# Fitting a nanobody to a beta helix protein

A glutamate sits in a loop of our target, offering its charged tip to hydrogen-bond donors amid aromatic and nonpolar neighbours. The target is a right-handed beta helix domain-containing protein from Calditrichaceae, and the binder is a nanobody. All structures and changes in binding here come from computation, not measurement.

Target: MKKQFYALIAGICFFTGLLSAETLQQAYQEALPGLGYDRLICLTPGEIYTGGLAIANEKIGIKGQGAILDLQGGMISATGSAVIDLDGCVVINGSRGLNLEGKAHSLVTHCTFYGNQYGIYAFTIGIVEVMNTILANNTTYGFACDENTTCILHYLDAYQNPGGNYMAWCES

Starting nanobody: QVQLVESGGALVQPGGSLRLSCAASGFTISDMSSRWYRQAPGKEREWVAGMSAFNGVPSYEDSVKGRFTISRDDARNTVYLQMNSLKPEDTAVYYCNVYDDRSYWGQGTQVTVSS

Modelled complex:
Amino acid sequence: MKKQFYALIAGICFFTGLLSAETLQQAYQEALPGLGYDRLICLTPGEIYTGGLAIANEKIGIKGQGAILDLQGGMISATGSAVIDLDGCVVINGSRGLNLEGKAHSLVTHCTFYGNQYGIYAFTIGIVEVMNTILANNTTYGFACDENTTCILHYLDAYQNPGGNYMAWCES
Amino acid sequence: QVQLVESGGALVQPGGSLRLSCAASGFTISDMSSRWYRQAPGKEREWVAGMSAFNGVPSYEDSVKGRFTISRDDARNTVYLQMNSLKPEDTAVYYCNVYDDRSYWGQGTQVTVSS
Repeated sequence: MKKQFYALIAGICFFTGLLSAETLQQAYQEALPGLGYDRLICLTPGEIYTGGLAIANEKIGIKGQGAILDLQGGMISATGSAVIDLDGCVVINGSRGLNLEGKAHSLVTHCTFYGNQYGIYAFTIGIVEVMNTILANNTTYGFACDENTTCILHYLDAYQNPGGNYMAWCES
Repeated sequence: QVQLVESGGALVQPGGSLRLSCAASGFTISDMSSRWYRQAPGKEREWVAGMSAFNGVPSYEDSVKGRFTISRDDARNTVYLQMNSLKPEDTAVYYCNVYDDRSYWGQGTQVTVSS
């Protein structure tokens, strides 16, 4: 197992030298509590993490720092009362880049959802806030939401999503 | 012709049990997520329970947790809601929803919990 140790840089994740994860699931398993999350997953810039992640009833933060999350047909999924917040993630090749069902909540900042079937899929009674994020080349929809989902969208750029940039329920 | 039909609603006494069924015809539900909503007179429709097609994980509104169970029988193309320990506040029309990029709703089934 290869380990690297980094000091905290102001306003960003500590790297503790845990550059051993190759999958998103492994990065989740190795994550420590931080910033009010049960697990704060700190990804390494320029690295590729493969596979999906499914969370129920936990509060998780992912600081991608420009890392690539190659979902390989899977999804980043929050169900039950889960919270999954994403910052600085590039999410590709998923069936759903981010899947929110049940009562799940998510804050999505500085992310790119590219080449998924759905960029963000929000069929939850929770709150989904998306800002400073790109949804591009997702084959069905960039952003799909349920009529009962509270969506708060700021500075969202959705384009070249063949099925539509936004599902009809999500349009203002 | 595509249909989603709820059944099993009835008048029951407090503490009783009911099982609601939501049968699909004209399409297959095996890879679709499912949800139950309810609406009492003069109130907004509220979410009761859901089950993701992807991982089968159920979720429940807090007031029904431990009393209600959502399930699916793919061979019968049917979603269920088992309701135990029923209370007067569970009185409502119950609606089934199954969805992916499509969304299908039933017409509703009346549940009344009263002495």

Numbering is sequential along each chain and follows no antibody scheme. That glutamate is target E101, initially hydrogen-bonded to binder S33 in CDR1, S52 in CDR2 and Y99 in CDR3. Each mutant is made from the best design so far and compared with it, and only improvements carry forward.

## D100→E

Problem: What happens if we lengthen this CDR3 acid by one carbon?

Solution: Predicted binding is weaker. Binder D100 hydrogen-bonds to target Y121 through its backbone, while the mutant cannot be placed reliably. Glutamate has the same backbone, so that contact does not explain the loss.

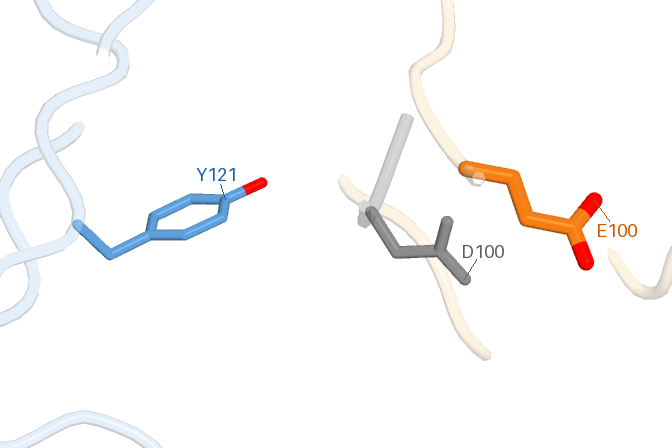
D100→E overlaid on the earlier pose near target Y121, with the old side chain gray, the new one orange and the target blue. In every panel, a dashed line is a polar contact in that particular model; the text counts only contacts that most of the models share.

## F54→L

Problem: Can leucine stand in for phenylalanine in CDR2?

Solution: The calculation disfavors it. Binder F54 rests against target M75, and with leucine no dependable pose emerges. A flat ring may cover methionine better than a branched chain does.

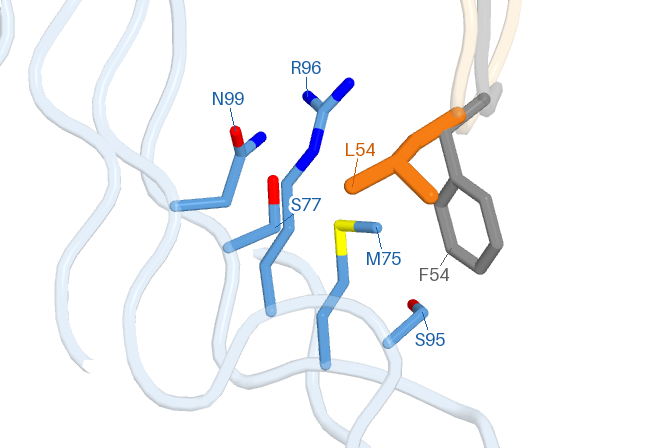
F54→L overlaid on the earlier pose, near target M75, S77 and R96.

## F54→Y

Problem: What about tyrosine in the same place?

Solution: Predicted binding is stronger, and we keep Y54. The ring still lies on target M75, and its hydroxyl may suit the polar surroundings. Elsewhere, binder R35 gains a hydrogen bond to the backbone of target F123, while binder R45 loses its salt bridge to target E147.

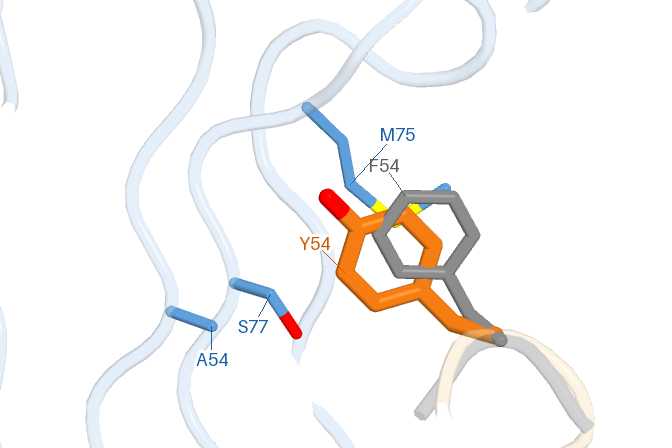
F54→Y beside target A54, M75 and S77.

## Y99→L

Problem: How does leucine fare in place of this CDR3 tyrosine?

Solution: This mutant is predicted to bind far worse. Binder Y99 hydrogen-bonds to target E101 and presses against both E101 and F123. Leucine has neither hydroxyl nor ring, which may be why the model finds no convincing placement.

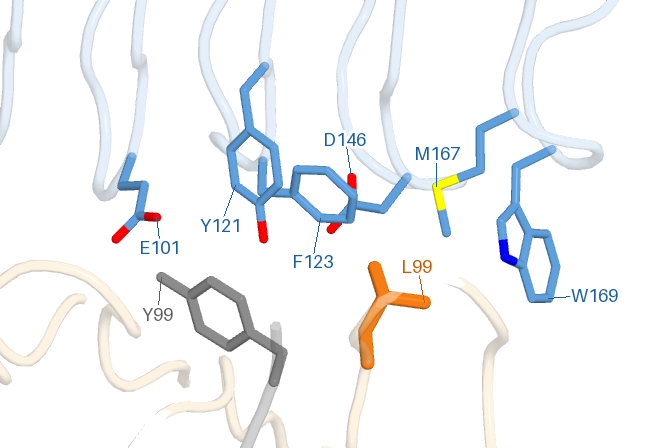
Y99→L among target E101, Y121, F123 and D146.

## N55→D

Problem: Suppose this CDR2 amide becomes an acid of similar size. What follows?

Solution: The calculation favors it, so D55 stays. Binder N55 only grazes target A54, whereas aspartate sits against target T79 and hydrogen-bonds to it, plausibly because a carboxylate is a good acceptor. Binder V57 also gains contact with target A56, binder Y99 with target Y121, and the backbone of binder Y60 bonds to target K103. The recently gained R35 bond disappears.

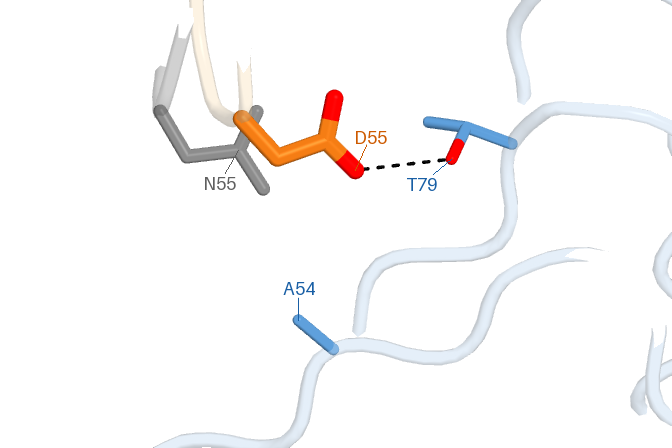
N55→D beside target A54 and T79.

## D100→Y

Problem: What does a large aromatic side chain do at binder position 100?

Solution: By the model, the nanobody is much less likely to bind. Aspartate's backbone bonds to target Y121, but tyrosine yields no trustworthy pose to compare. Its bulk may disturb the loop.

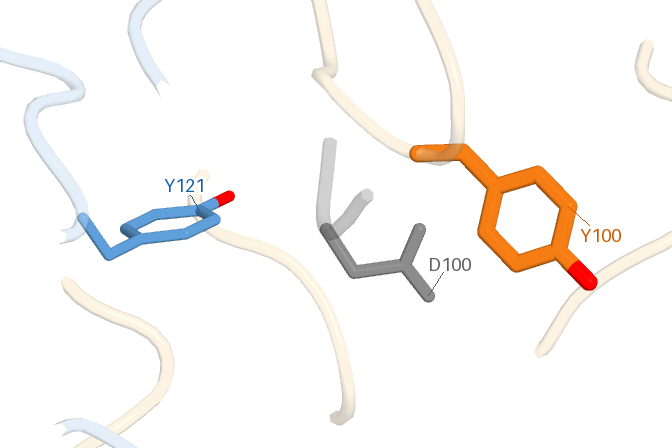
D100→Y near target Y121.

## Y99→N

Problem: Can asparagine, another hydrogen-bond donor, replace binder Y99?

Solution: Predicted binding is far weaker. Tyrosine bonds to target E101 and touches Y121 and F123, while the mutant's placement is uncertain. Asparagine is probably too short to do both jobs.

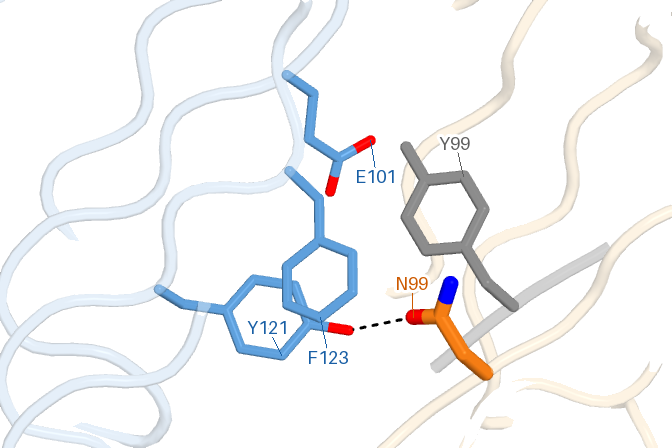
Y99→N among target E101, Y121 and F123.

## S59→A and D101→P

Problem: What comes of pairing alanine in CDR2 with proline in CDR3?

Solution: The pair is predicted to bind better, and both swaps join the best design so far. Binder S59 touches target G80, and alanine adds G102 and K103. Binder D101 hydrogen-bonds to target Y118; proline gives up that bond but nestles against Y118, Y121, F123 and M167, a patch that should suit its nonpolar ring.

Binder D100 also trades its backbone bond to target Y121 for a salt bridge with target R96. Because the swaps arrive together, we cannot credit either alone.

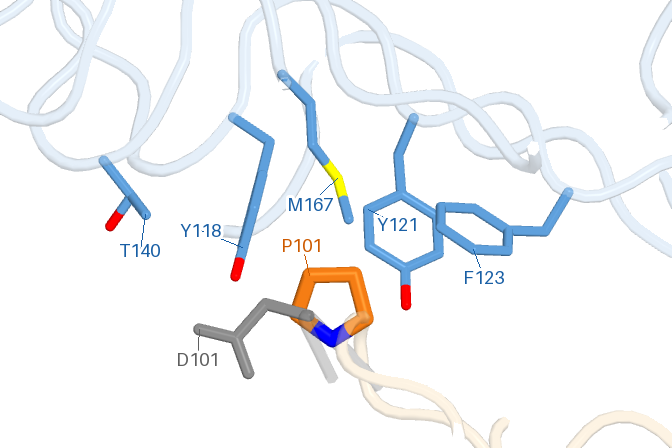
D101→P among target Y118, Y121, F123 and M167.

## D55→E

Problem: What if the acid at binder position 55 reaches one carbon farther?

Solution: The calculation strongly disfavors it. Aspartate hydrogen-bonds to target T79, and glutamate leaves the complex without a reliable pose. With charge unchanged, length is the likely cause.

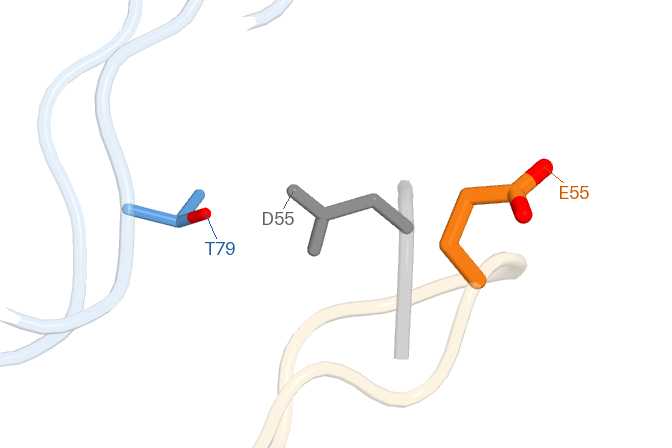
D55→E overlaid on the earlier pose beside target T79.

## A59→S and Y99→F

Problem: How does the binder fare with a hydroxyl restored at 59 and one removed at 99?

Solution: It is predicted to bind much worse. Serine keeps target K103 but loses G80 and G102. Phenylalanine loses target E101 and lies against Y121, F123, C145, D146 and M167, while binder P101 leaves its aromatic partners. The missing tyrosine hydroxyl is a reasonable suspect, but this mutant cannot separate the swaps.

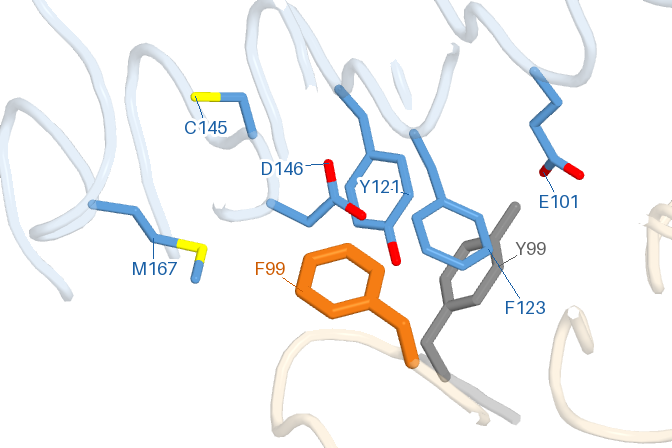
Y99→F among target E101, Y121, F123, D146 and M167.

## Y54→T

Problem: Does a small polar side chain suit binder position 54?

Solution: Binding is predicted to weaken. Tyrosine covers target A54, M75 and S77, whereas threonine hydrogen-bonds to target E101. The backbone of binder A53 also bonds to that glutamate, but binder S52 and Y99 lose their bonds to it. The new contacts apparently do not repay these losses and the missing ring.

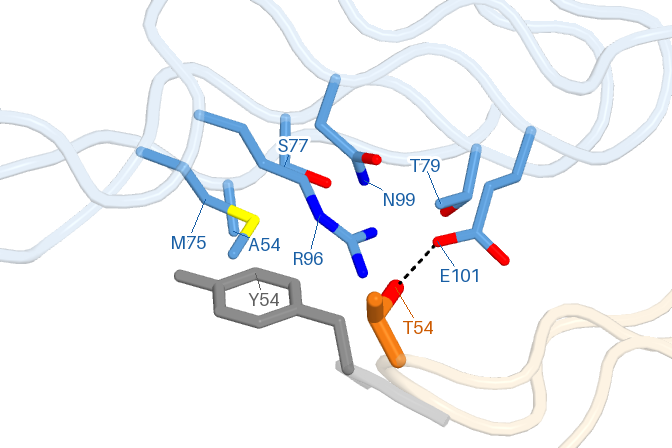
Y54→T near target A54, M75, S77 and E101.

## Y99→E

Problem: What does a negative charge do at binder position 99?

Solution: The model makes binding far less likely. Glutamate still touches target F123, but the bond to target E101 is gone and the nanobody shifts. Repulsion from target E101 and D146 may add to the cost of losing tyrosine.

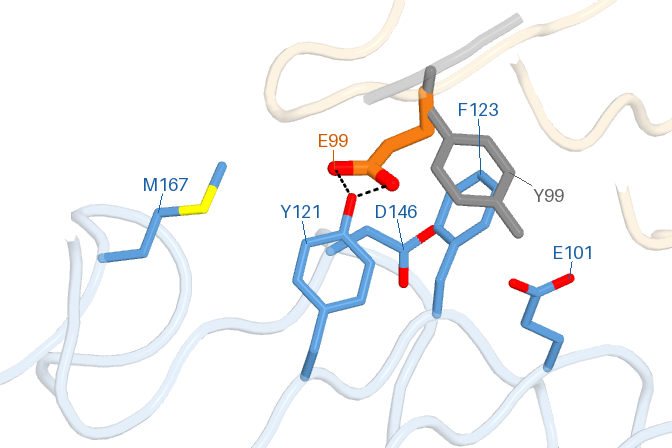
Y99→E among target E101, F123 and D146.

## V57→I

Problem: Does one extra carbon matter at this CDR2 position?

Solution: Predicted binding is essentially unchanged, so V57 remains. Both side chains lean on target A56, and the added carbon finds no new partner.

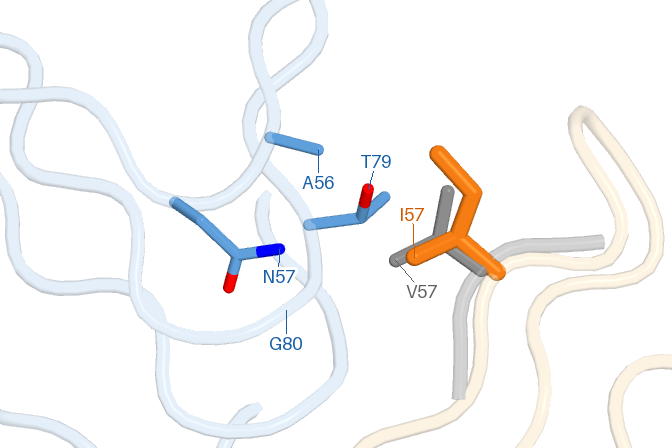
V57→I near target A56, N57, T79 and G80.

## P58→Y

Problem: What if the neighbouring CDR2 proline becomes tyrosine?

Solution: The swap is heavily disfavored by the calculation. Proline only brushes target G80, and tyrosine makes no lasting contact. Binder Y54, A59 and D100 lose their contacts with target A54, G102 and R96, respectively, suggesting that proline supports the shape of the binding surface.

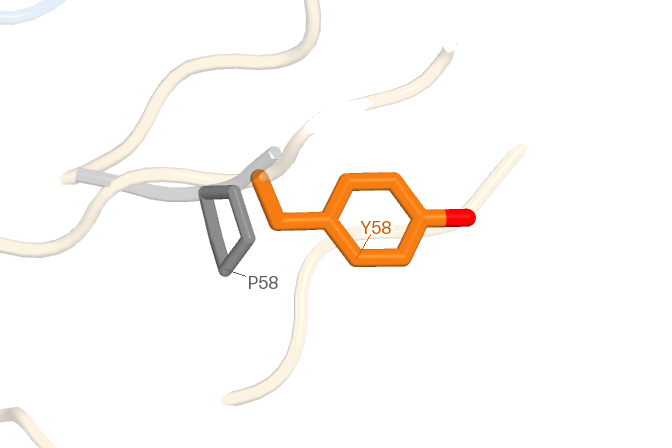
P58→Y, with no target residue close enough to draw.

## D100→N

Problem: What happens when binder position 100 keeps its shape but drops its charge?

Solution: The mutant is predicted to bind about as well, and D100 stays. The salt bridge with target R96 becomes a hydrogen bond, while binder Y37 and S52 gain packing against target N148 and T79, respectively. The charge seems dispensable.

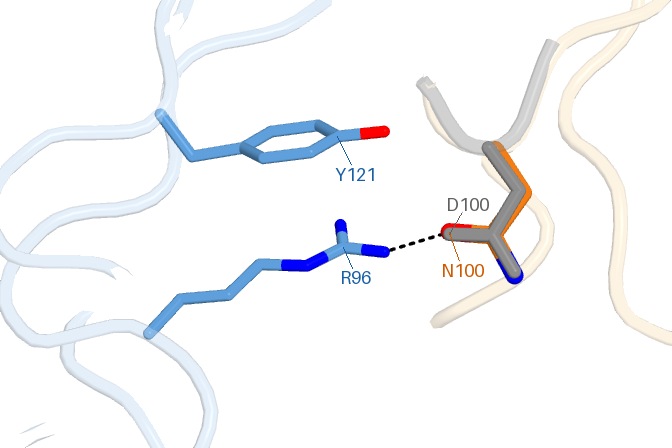
D100→N beside target R96 and Y121.

## Y99→T

Problem: Can threonine's hydroxyl serve in place of tyrosine's at binder position 99?

Solution: Computed binding is much weaker. Threonine still touches target F123 but bonds to D146 instead of E101. Binder S52 also loses its bond to target E101, and binder D100 its bridge to target R96. The hydroxyl seems to need the ring's reach.

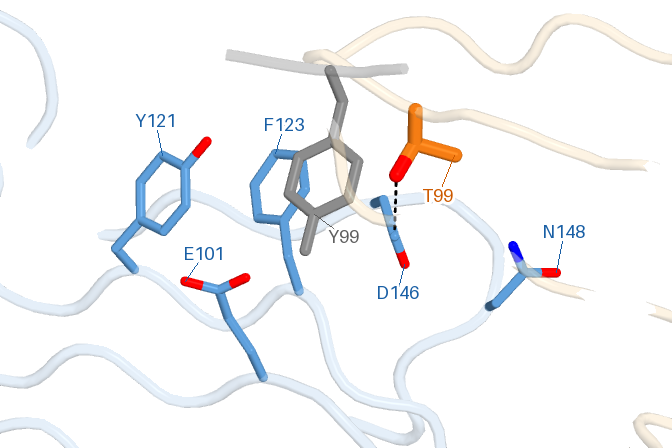
Y99→T among target E101, F123 and D146.

## D100→S

Problem: How does serine, also neutral and polar, fare at binder position 100?

Solution: This mutant is far less likely to bind, by the model. Aspartate pairs with target R96, while serine gives no credible pose. Taken with glutamate, tyrosine and asparagine, this suggests that aspartate's size and shape matter more than its charge.

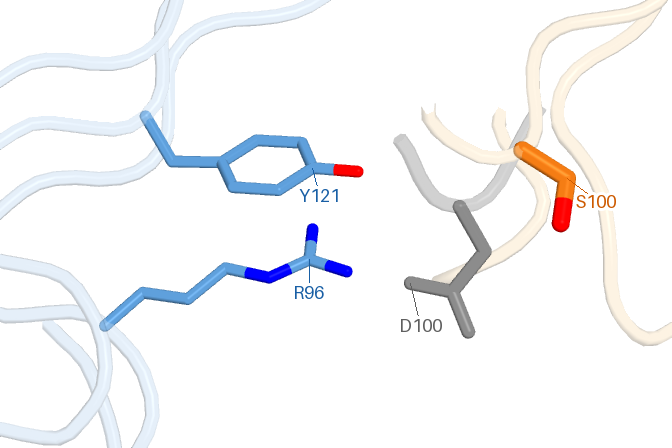
D100→S near target R96 and Y121.

## What this target wants

The best design overall carries F54→Y, N55→D, S59→A and D101→P. It is predicted to bind far better than the starting nanobody, with a confidently modelled interface.

Final nanobody: QVQLVESGGALVQPGGSLRLSCAASGFTISDMSSRWYRQAPGKEREWVAGMSAYDGVPAYEDSVKGRFTISRDDARNTVYLQMNSLKPEDTAVYYCNVYDPRSYWGQGTQVTVSS

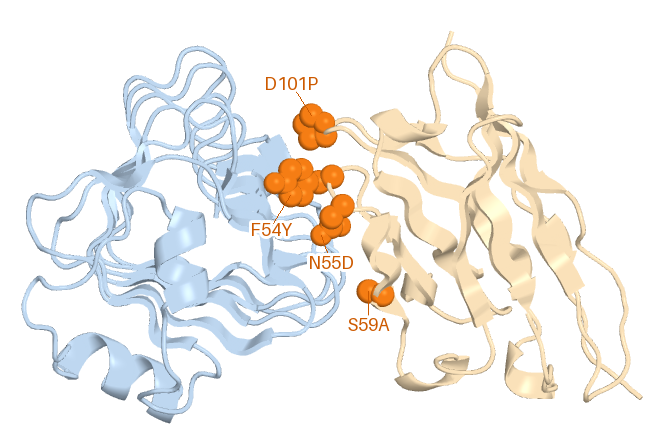
The final complex, with the target pale blue, the binder pale orange and the side chains changed from the start as orange spheres.

The predictions favor surrounding target E101 with hydroxyls from binder S33, S52 and Y99, with the Y99 ring against target F123. In CDR2, they favor an aromatic ring at 54, preferably tyrosine, over target M75, and aspartate at 55 beside target T79. Valine or isoleucine serves at 57, followed by proline at 58.

Binder A59 and P101 are favored as a pair, with alanine against target G80, G102 and K103 and proline on the aromatic patch. Binder position 100 takes aspartate or asparagine, facing target R96. In the framework, which these swaps leave untested, R35, R45 and D62 form salt bridges with target D146, E147 and K103, and binder W47 covers target K103 and I125.

The predictions argue against replacing binder Y99, removing the ring at 54, lengthening the acid at 55 or 100, putting tyrosine at 58, or making residue 100 bulkier or smaller.